# Mutating a minibinder against 7,8-dihydroneopterin aldolase

The target was 7,8-dihydroneopterin aldolase, a folate biosynthesis enzyme, from Acidobacteriota.

Target sequence: MDQVFIHRLETYCIVGVNPWEREVQQKVCLDIVMDCSTREAAADDDMAKAVDYRAVAKAVLDLVTNSRFYLVEALAEAVAKLILEVQPRVQAVTVTVSKPGAVRFAQEVGVRIRREREKPQ

Starting 63-residue minibinder: RELFNMTPEELEVLRAYVRRLLRRNGGRVVALVEAVEVFAEENGYTDVDEVGEIFVRVVKELQ

Structure prediction before any mutation:
């Protein structure tokens, strides 16, 4: 299936379980991959038939920047849910949330989840 | 090494460290846990959580 992506979307938020992590925003990085056909948008060169990745990025940044999740798993889940809610054309989304320097000697650690639109036919 | 009372000299070392991190990153903290752990190790502190508490107070002071 074709994919629309947003690569390394960066912002700052409260995240982590250490009590002192609750006091200061730290950097989080997101990679978003959205499964959807691009054929209709391409056939007519029609933005109305495309996934609006600018709107997705704005909504995700607003959600994440104002969030205070303890776990990157919970943050990733909220982002995936948001994307499926605001972009009906997206059939599945893969969200990666990374925390730079959360473990020494690793550049970053994080979670990658895939969520499919729940719809019977 | 035991914690609870950083001397004024130790606190100034921490402030200098935090000021440098913030200056490099536009007033933001990029890798908080790493910064706390590295500072603790380099300065001989063993209680990372106690260092973390003081560390973030200094971050908030200097932001």
């Amino acid at each position: 299936m074709d994919q629309v992506f947003i690569h390394r979307l960066e912002t700052y938020c409260i995240v982590g379980v250490n009590p002192w992590e609750r006091e200061v925003q730290q950097k989080v990085c997101l990679d978003i991959v959205m499964d959807c056909s691009t054929r209709e948008a391409a056939a007519d060169d029609d933005m109305a038939k495309a996934v609006d990745y600018r709107a997705v990025a704005k909504a995700v940044l607003d959600l994440v920047t104002n969030s205070r999740f303890y776990l990157v798993e919970a943050l990733a889940e909220a982002v995936a849910k948001l994307i499926l809610e605001v972009q009906p054309r997206v059939q599945a989304v893969t969200v990666t949330v990374s925390k730079p320097g959360a473990v020494r000697f690793a550049q970053e650690v994080g979670v990658r989840i895939r969520r499919e639109r729940e719809k019977p036919q | 090494r035991e914690l609870f009372n950083m001397t004024p000299e130790e606190l100034e070392v921490l402030r200098a460290y935090v000021r440098r991190l913030l200056r490099r990153n536009g007033g933001r903290v990029v890798a908080l846990v790493e910064a706390v752990e590295v500072f603790a190790e380099e300065n001989g502190y063993t209680d990372v959580d106690e260092v973390g508490e003081i560390f973030v107070r200094v971050v908030k002071e200097l932001q």

The site on the target comprised Tyr12, the stretch from Asn18 to Lys27, which includes a short helix, and a strand and loop from Lys99 to Arg104. The binder faced it with its second and third helices and the loop preceding them. All structures and binding effects here were model predictions, and experiments might show otherwise.

Each variant was compared with its parent, the best design up to that point. Mutations always refer to the binder.

## 1. E37Q/G52W

Glu37, in binder helix 2, lay against target Arg104, while Gly52, in helix 3, only grazed target Trp20. The variant was predicted to diminish binding sharply and was discarded. No reliable pose emerged. A tryptophan may not fit where glycine had left room, though the lost negative charge near Arg104 could also have mattered.

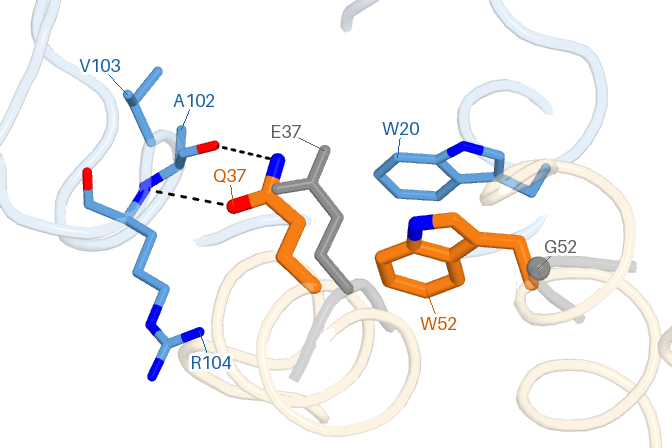
E37Q/G52W near target Trp20 and Arg104, with old side chains in gray, new ones in orange and target residues in blue. In every panel, a dashed line is a polar contact in that particular model; the text goes by what most predictions agree on, which may be fewer bonds.

## 2. E37S/D49Q

Glu37 touched target Arg104, and Asp49, in helix 3, hydrogen-bonded to target Trp20. This pair underperformed in silico and was dropped. Ser37 still touched Arg104, and Gln49 bonded to both Asn18 and Trp20, but binder Glu53 lost contact with Trp20. The added hydrogen bond perhaps could not offset that loss or the removal of acidic groups.

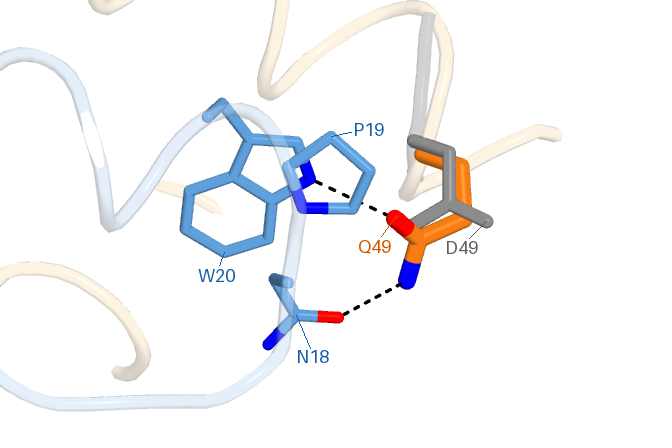
D49Q beside target Asn18, Pro19 and Trp20.

## 3. V33I/E53F

Val33, in helix 2, nestled against target Trp20, Glu21 and Ala102; Glu53, in helix 3, leaned on Trp20. Together the mutations were expected to enhance affinity, and the variant became the parent.

Ile33 kept the valine's partners, while Phe53 covered Pro19 as well as Trp20. Binder Ala31 now touched target Pro100, and binder Leu32 and Lys60 reached target Val24, which Val29 left. An aromatic ring plausibly suited the proline and indole rings better than a carboxylate did, although neither mutation was tested alone.

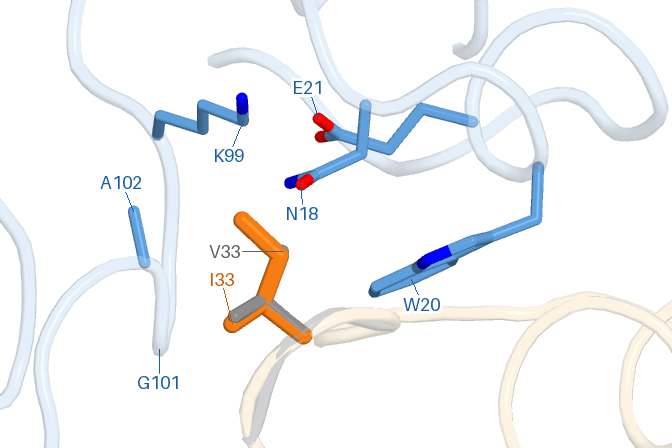
V33I among target Trp20, Glu21 and Ala102.

## 4. V38I/V56T

Val38, in helix 2, rested on target Arg104, and Val56, in helix 3, on target Trp20, Glu23 and Val24. Predicted binding was essentially unchanged, so the parent stayed. Ile38 still met Arg104, and Thr56 held Trp20 and Val24 but not Glu23. Both replacements preserved a β-branched shape, so their effects may have been small, or may have cancelled.

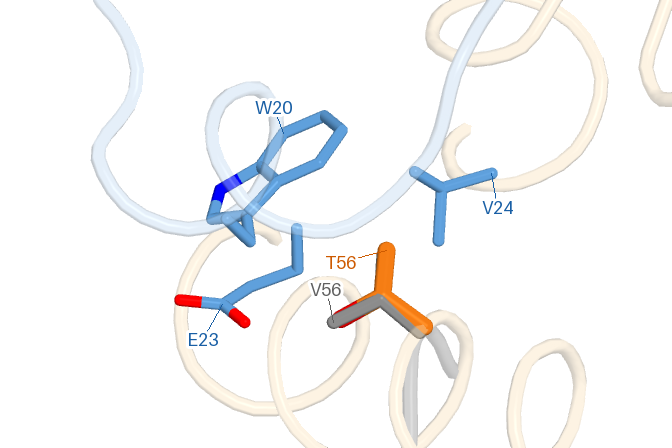
V56T facing target Trp20, Glu23 and Val24.

## 5. V30I/A31V

In the binder loop, Val30 touched target Lys27 and shared a backbone hydrogen bond with it, while Ala31 sat on target Pro100. The variant underperformed badly in silico and was set aside. It could not be placed reliably on the target. A loop close enough for backbone pairing may have had little space for extra carbons.

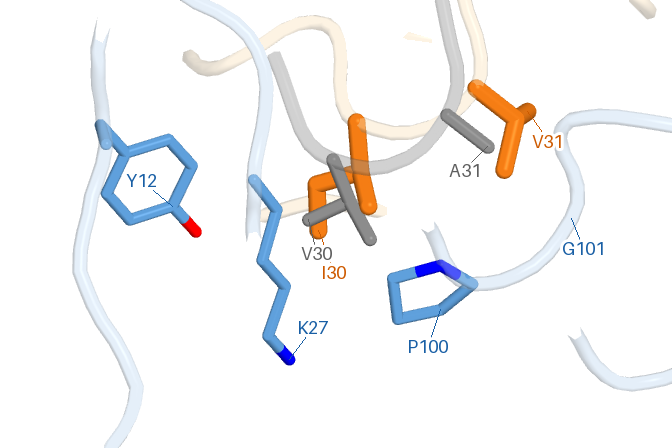
V30I/A31V near target Tyr12, Lys27, Pro100 and Gly101.

## 6. A31F/E37Q

Ala31 contacted target Pro100, and Glu37 contacted target Arg104. A large reduction in affinity was expected, and the parent was retained. Phe31 spread over Pro100 and Gly101, and Gln37 stayed by Arg104. However, binder Val29 and Val30 lost their backbone bonds to target Lys27, and Leu32 left Val24. The ring probably displaced the loop, though E37Q may have contributed.

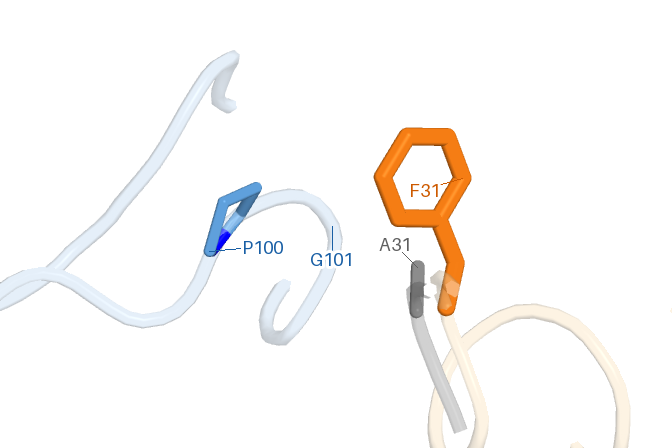
A31F against target Pro100 and Gly101.

## 7. E41K/K60H

Both original residues formed salt bridges: Glu41, in helix 2, with target Arg104, and Lys60, in helix 3, with target Glu23. Lys60 also touched Val24. Replacing them was predicted to diminish binding greatly, and neither mutation was kept.

Lys41 put a positive charge beside Arg104. His60 still touched Val24 but bonded to the backbone of Glu23 instead of pairing with its charge. Losing the bridges while adding repulsion was the likely cause.

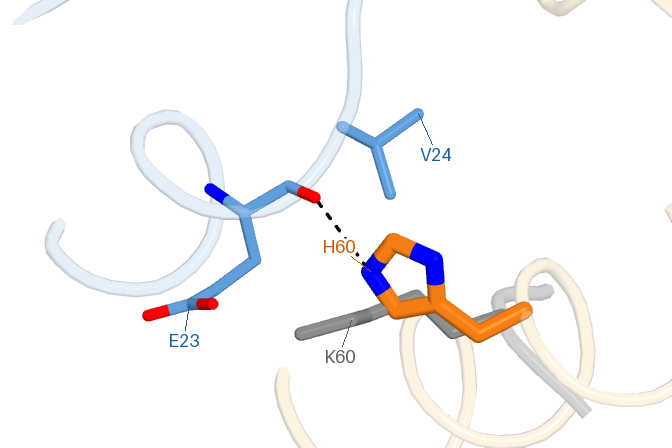
K60H next to target Glu23 and Val24.

## 8. G52F/F53M

Gly52 barely reached target Trp20, and neighbouring Phe53 covered Pro19 and Trp20. The variant underperformed by a wide margin in silico and was abandoned. As with G52W, no dependable pose was found, hinting that position 52 could not house a ring. Removing the aromatic group at 53 may have added to the damage.

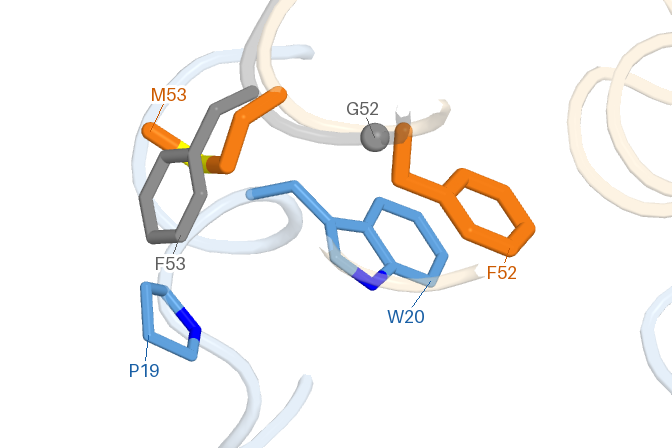
G52F/F53M near target Pro19 and Trp20.

## 9. V38I/V58A

Val38 lay on target Arg104, whereas Val58, in helix 3, had no persistent target contact. This combination was predicted to boost binding and became the new parent.

Ile38 stayed on Arg104, and Ala58 remained off the interface. Binder Val29 gained target Gln26, while Val30 lost its backbone bond to Lys27 and Leu32 left Val24. These contacts did not explain the gain. Since V38I had brought no net change alongside V56T, either V58A helped indirectly or V56T had masked a benefit.

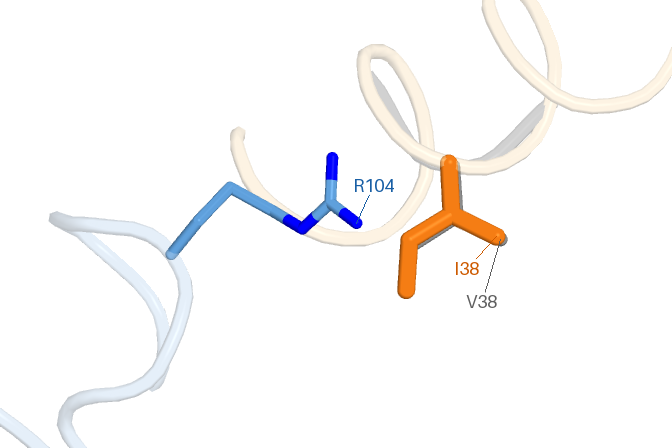
V38I beside target Arg104.

## 10. A31Y/I38Y

Ala31 sat against target Pro100, and Ile38 against target Arg104. The tyrosines were expected to reduce affinity severely and were not adopted. Tyr31 touched Pro100 and Gly101, but Tyr38 only brushed Arg104, and binder Val29 lost both Gln26 and its backbone bond to Lys27. As with phenylalanine, a ring at 31 seemed to disturb the loop's pairing.

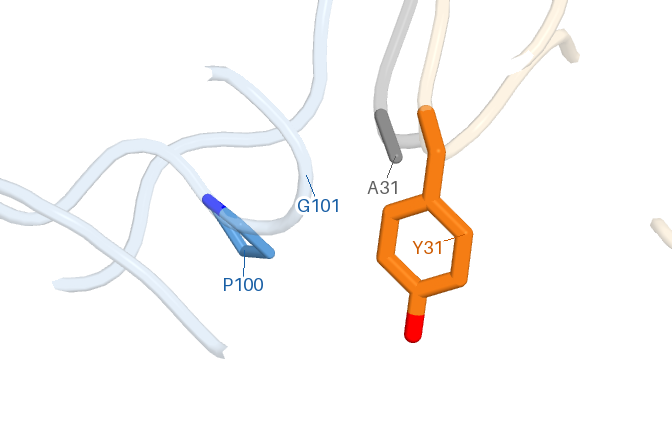
A31Y by target Pro100 and Gly101.

## 11. V30F/D49M

Val30 leaned on target Lys27, and Asp49 hydrogen-bonded to target Trp20. The variant was predicted to diminish binding drastically, leaving the parent in place. No trustworthy pose resulted. Phenylalanine may have crowded the loop, and methionine would be a poor substitute for a carboxylate as a hydrogen-bond acceptor.

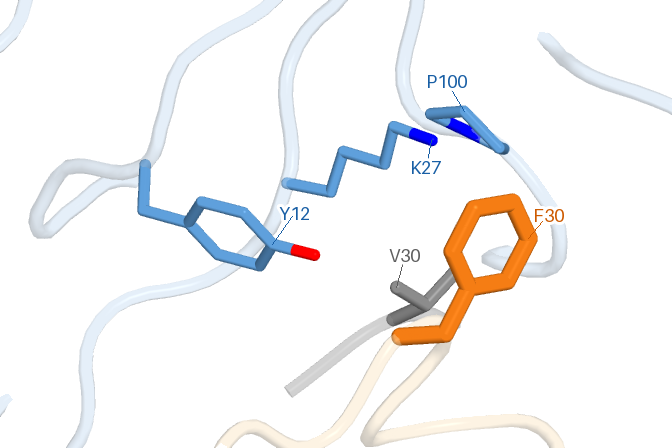
V30F near target Tyr12, Lys27 and Pro100.

## 12. A31S/V56T

Ala31 touched target Pro100, while Val56 touched target Trp20, Glu23 and Val24. In silico, the variant underperformed the parent, which was kept.

Ser31 hydrogen-bonded to the backbone of Gly101, and Thr56 to that of Trp20 while losing Glu23. Binder Val30 and Leu32 gained backbone bonds to target Lys27 and Gln26, but Val29 and Glu34 lost theirs to Lys27 and Gly101. The hydroxyls apparently rearranged the bonding without improving it.

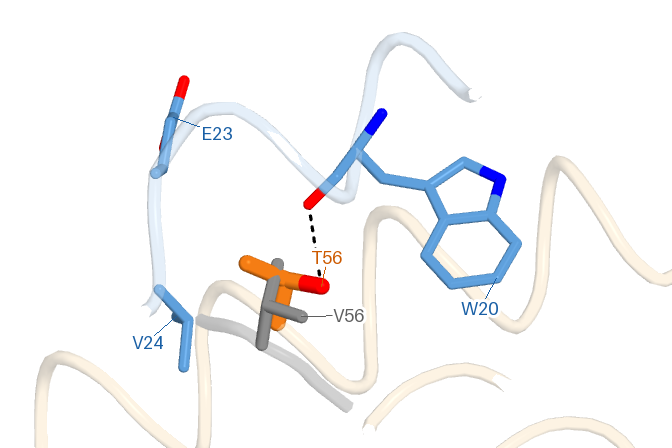
V56T alongside target Trp20, Glu23 and Val24.

## 13. Y17F/A31S

Binder Tyr17, in helix 1, made no lasting target contact, and Ala31 rested on target Pro100. The pair was expected to reduce affinity and was not carried forward. Phe17 stayed off the interface, while Ser31 again bonded to Gly101. The backbone bond to target Lys27 passed from Val29 to Val30, and Ile33 lost Ala102. This recurring loop shift pointed toward the serine, without excluding an effect of Y17F.

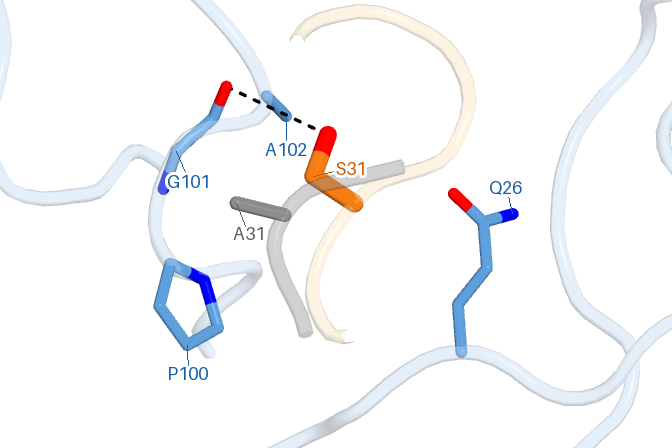
A31S among target Gln26, Pro100, Gly101 and Ala102.

## 14. F4Y/A31S

Phe4, near the binder's N-terminus, had no regular target partner; Ala31 contacted target Pro100. Here the mutations were predicted to diminish binding steeply, and the parent stood. Tyr4 made no steady contact, and Ser31 bonded to Gly101. Once more Val29 lost Gln26 and Lys27, and Ile33 lost Ala102. The contacts resembled those of the previous variant and did not explain the larger drop.

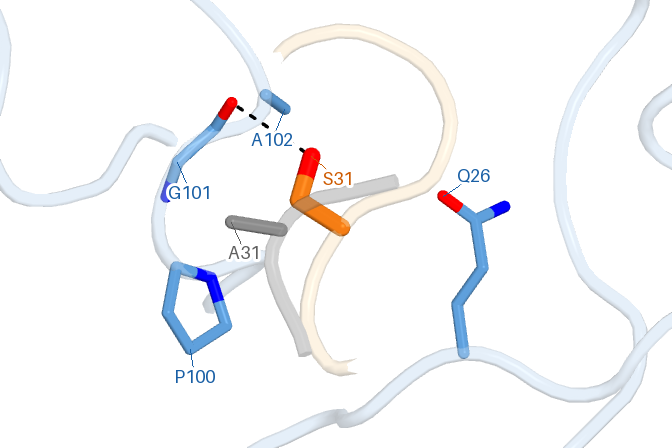
A31S with target Pro100, Gly101 and nearby Gln26 and Ala102.

## 15. L32Q/V56M

Leu32, in helix 2, fitted against target Trp20, Glu21 and Gln26, and Val56 against Trp20, Glu23 and Val24. The variant underperformed heavily in silico and was rejected. Its placement on the target was uncertain. A polar amide at 32 and a longer chain at 56 could each have disrupted the nonpolar packing around Trp20.

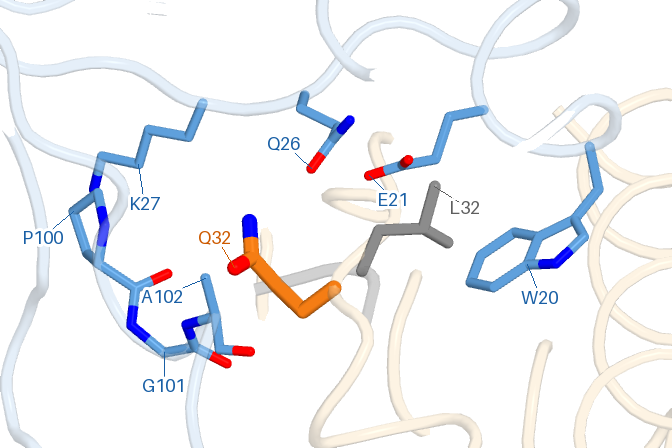
L32Q near target Trp20, Glu21 and Gln26.

## 16. F55Y/V56T

Phe55, in helix 3, had no stable target contact, while Val56 met target Trp20, Glu23 and Val24. The variant was expected to reduce affinity substantially and did not replace the parent. It gave no reliable pose. Because earlier V56T variants had stayed docked, suspicion fell on F55Y, whose hydroxyl might have upset the binder's own packing.

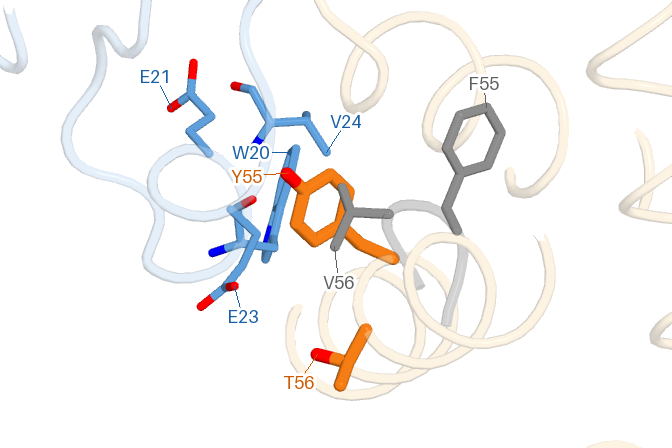
F55Y/V56T near target Trp20, Glu23 and Val24, with the variant laid onto the earlier design's pose.

## Final design

Variant 9 was the best overall, carrying V33I/V38I/E53F/V58A. It had a confidently modelled interface and far outperformed the starting design in silico.

Final sequence: RELFNMTPEELEVLRAYVRRLLRRNGGRVVALIEAVEIFAEENGYTDVDEVGFIFVRAVKELQ

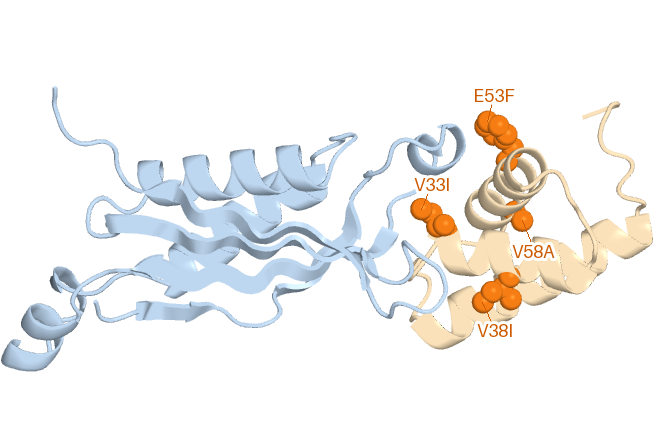
The final complex, with the target in pale blue, the binder in pale orange and side chains differing from the start as orange spheres.

## What the target wanted

Mutations always came in pairs, so single-position preferences remained inferences. The predictions favored nonpolar cover around target Pro19, Trp20 and Val24, supplied by binder Leu32, Ile33, Val36, Phe53, Val56 and Val59, with Asp49 hydrogen-bonding to Trp20. They also favored complementary charges: Glu41 facing target Arg104, supported by Glu37 and Ile38, and Lys60 facing target Glu23.

The best models kept compact Val30 and Ala31 in the binder loop, with backbone bonds from Val29 to target Lys27 and from Glu34 to target Gly101. The predictions argued against larger residues at 30, 31 or 52, serine at 31, glutamine at 32 and a positive charge near Arg104. Extra side-chain hydrogen bonds brought no predicted gain, and positions off the interface could not be assumed neutral.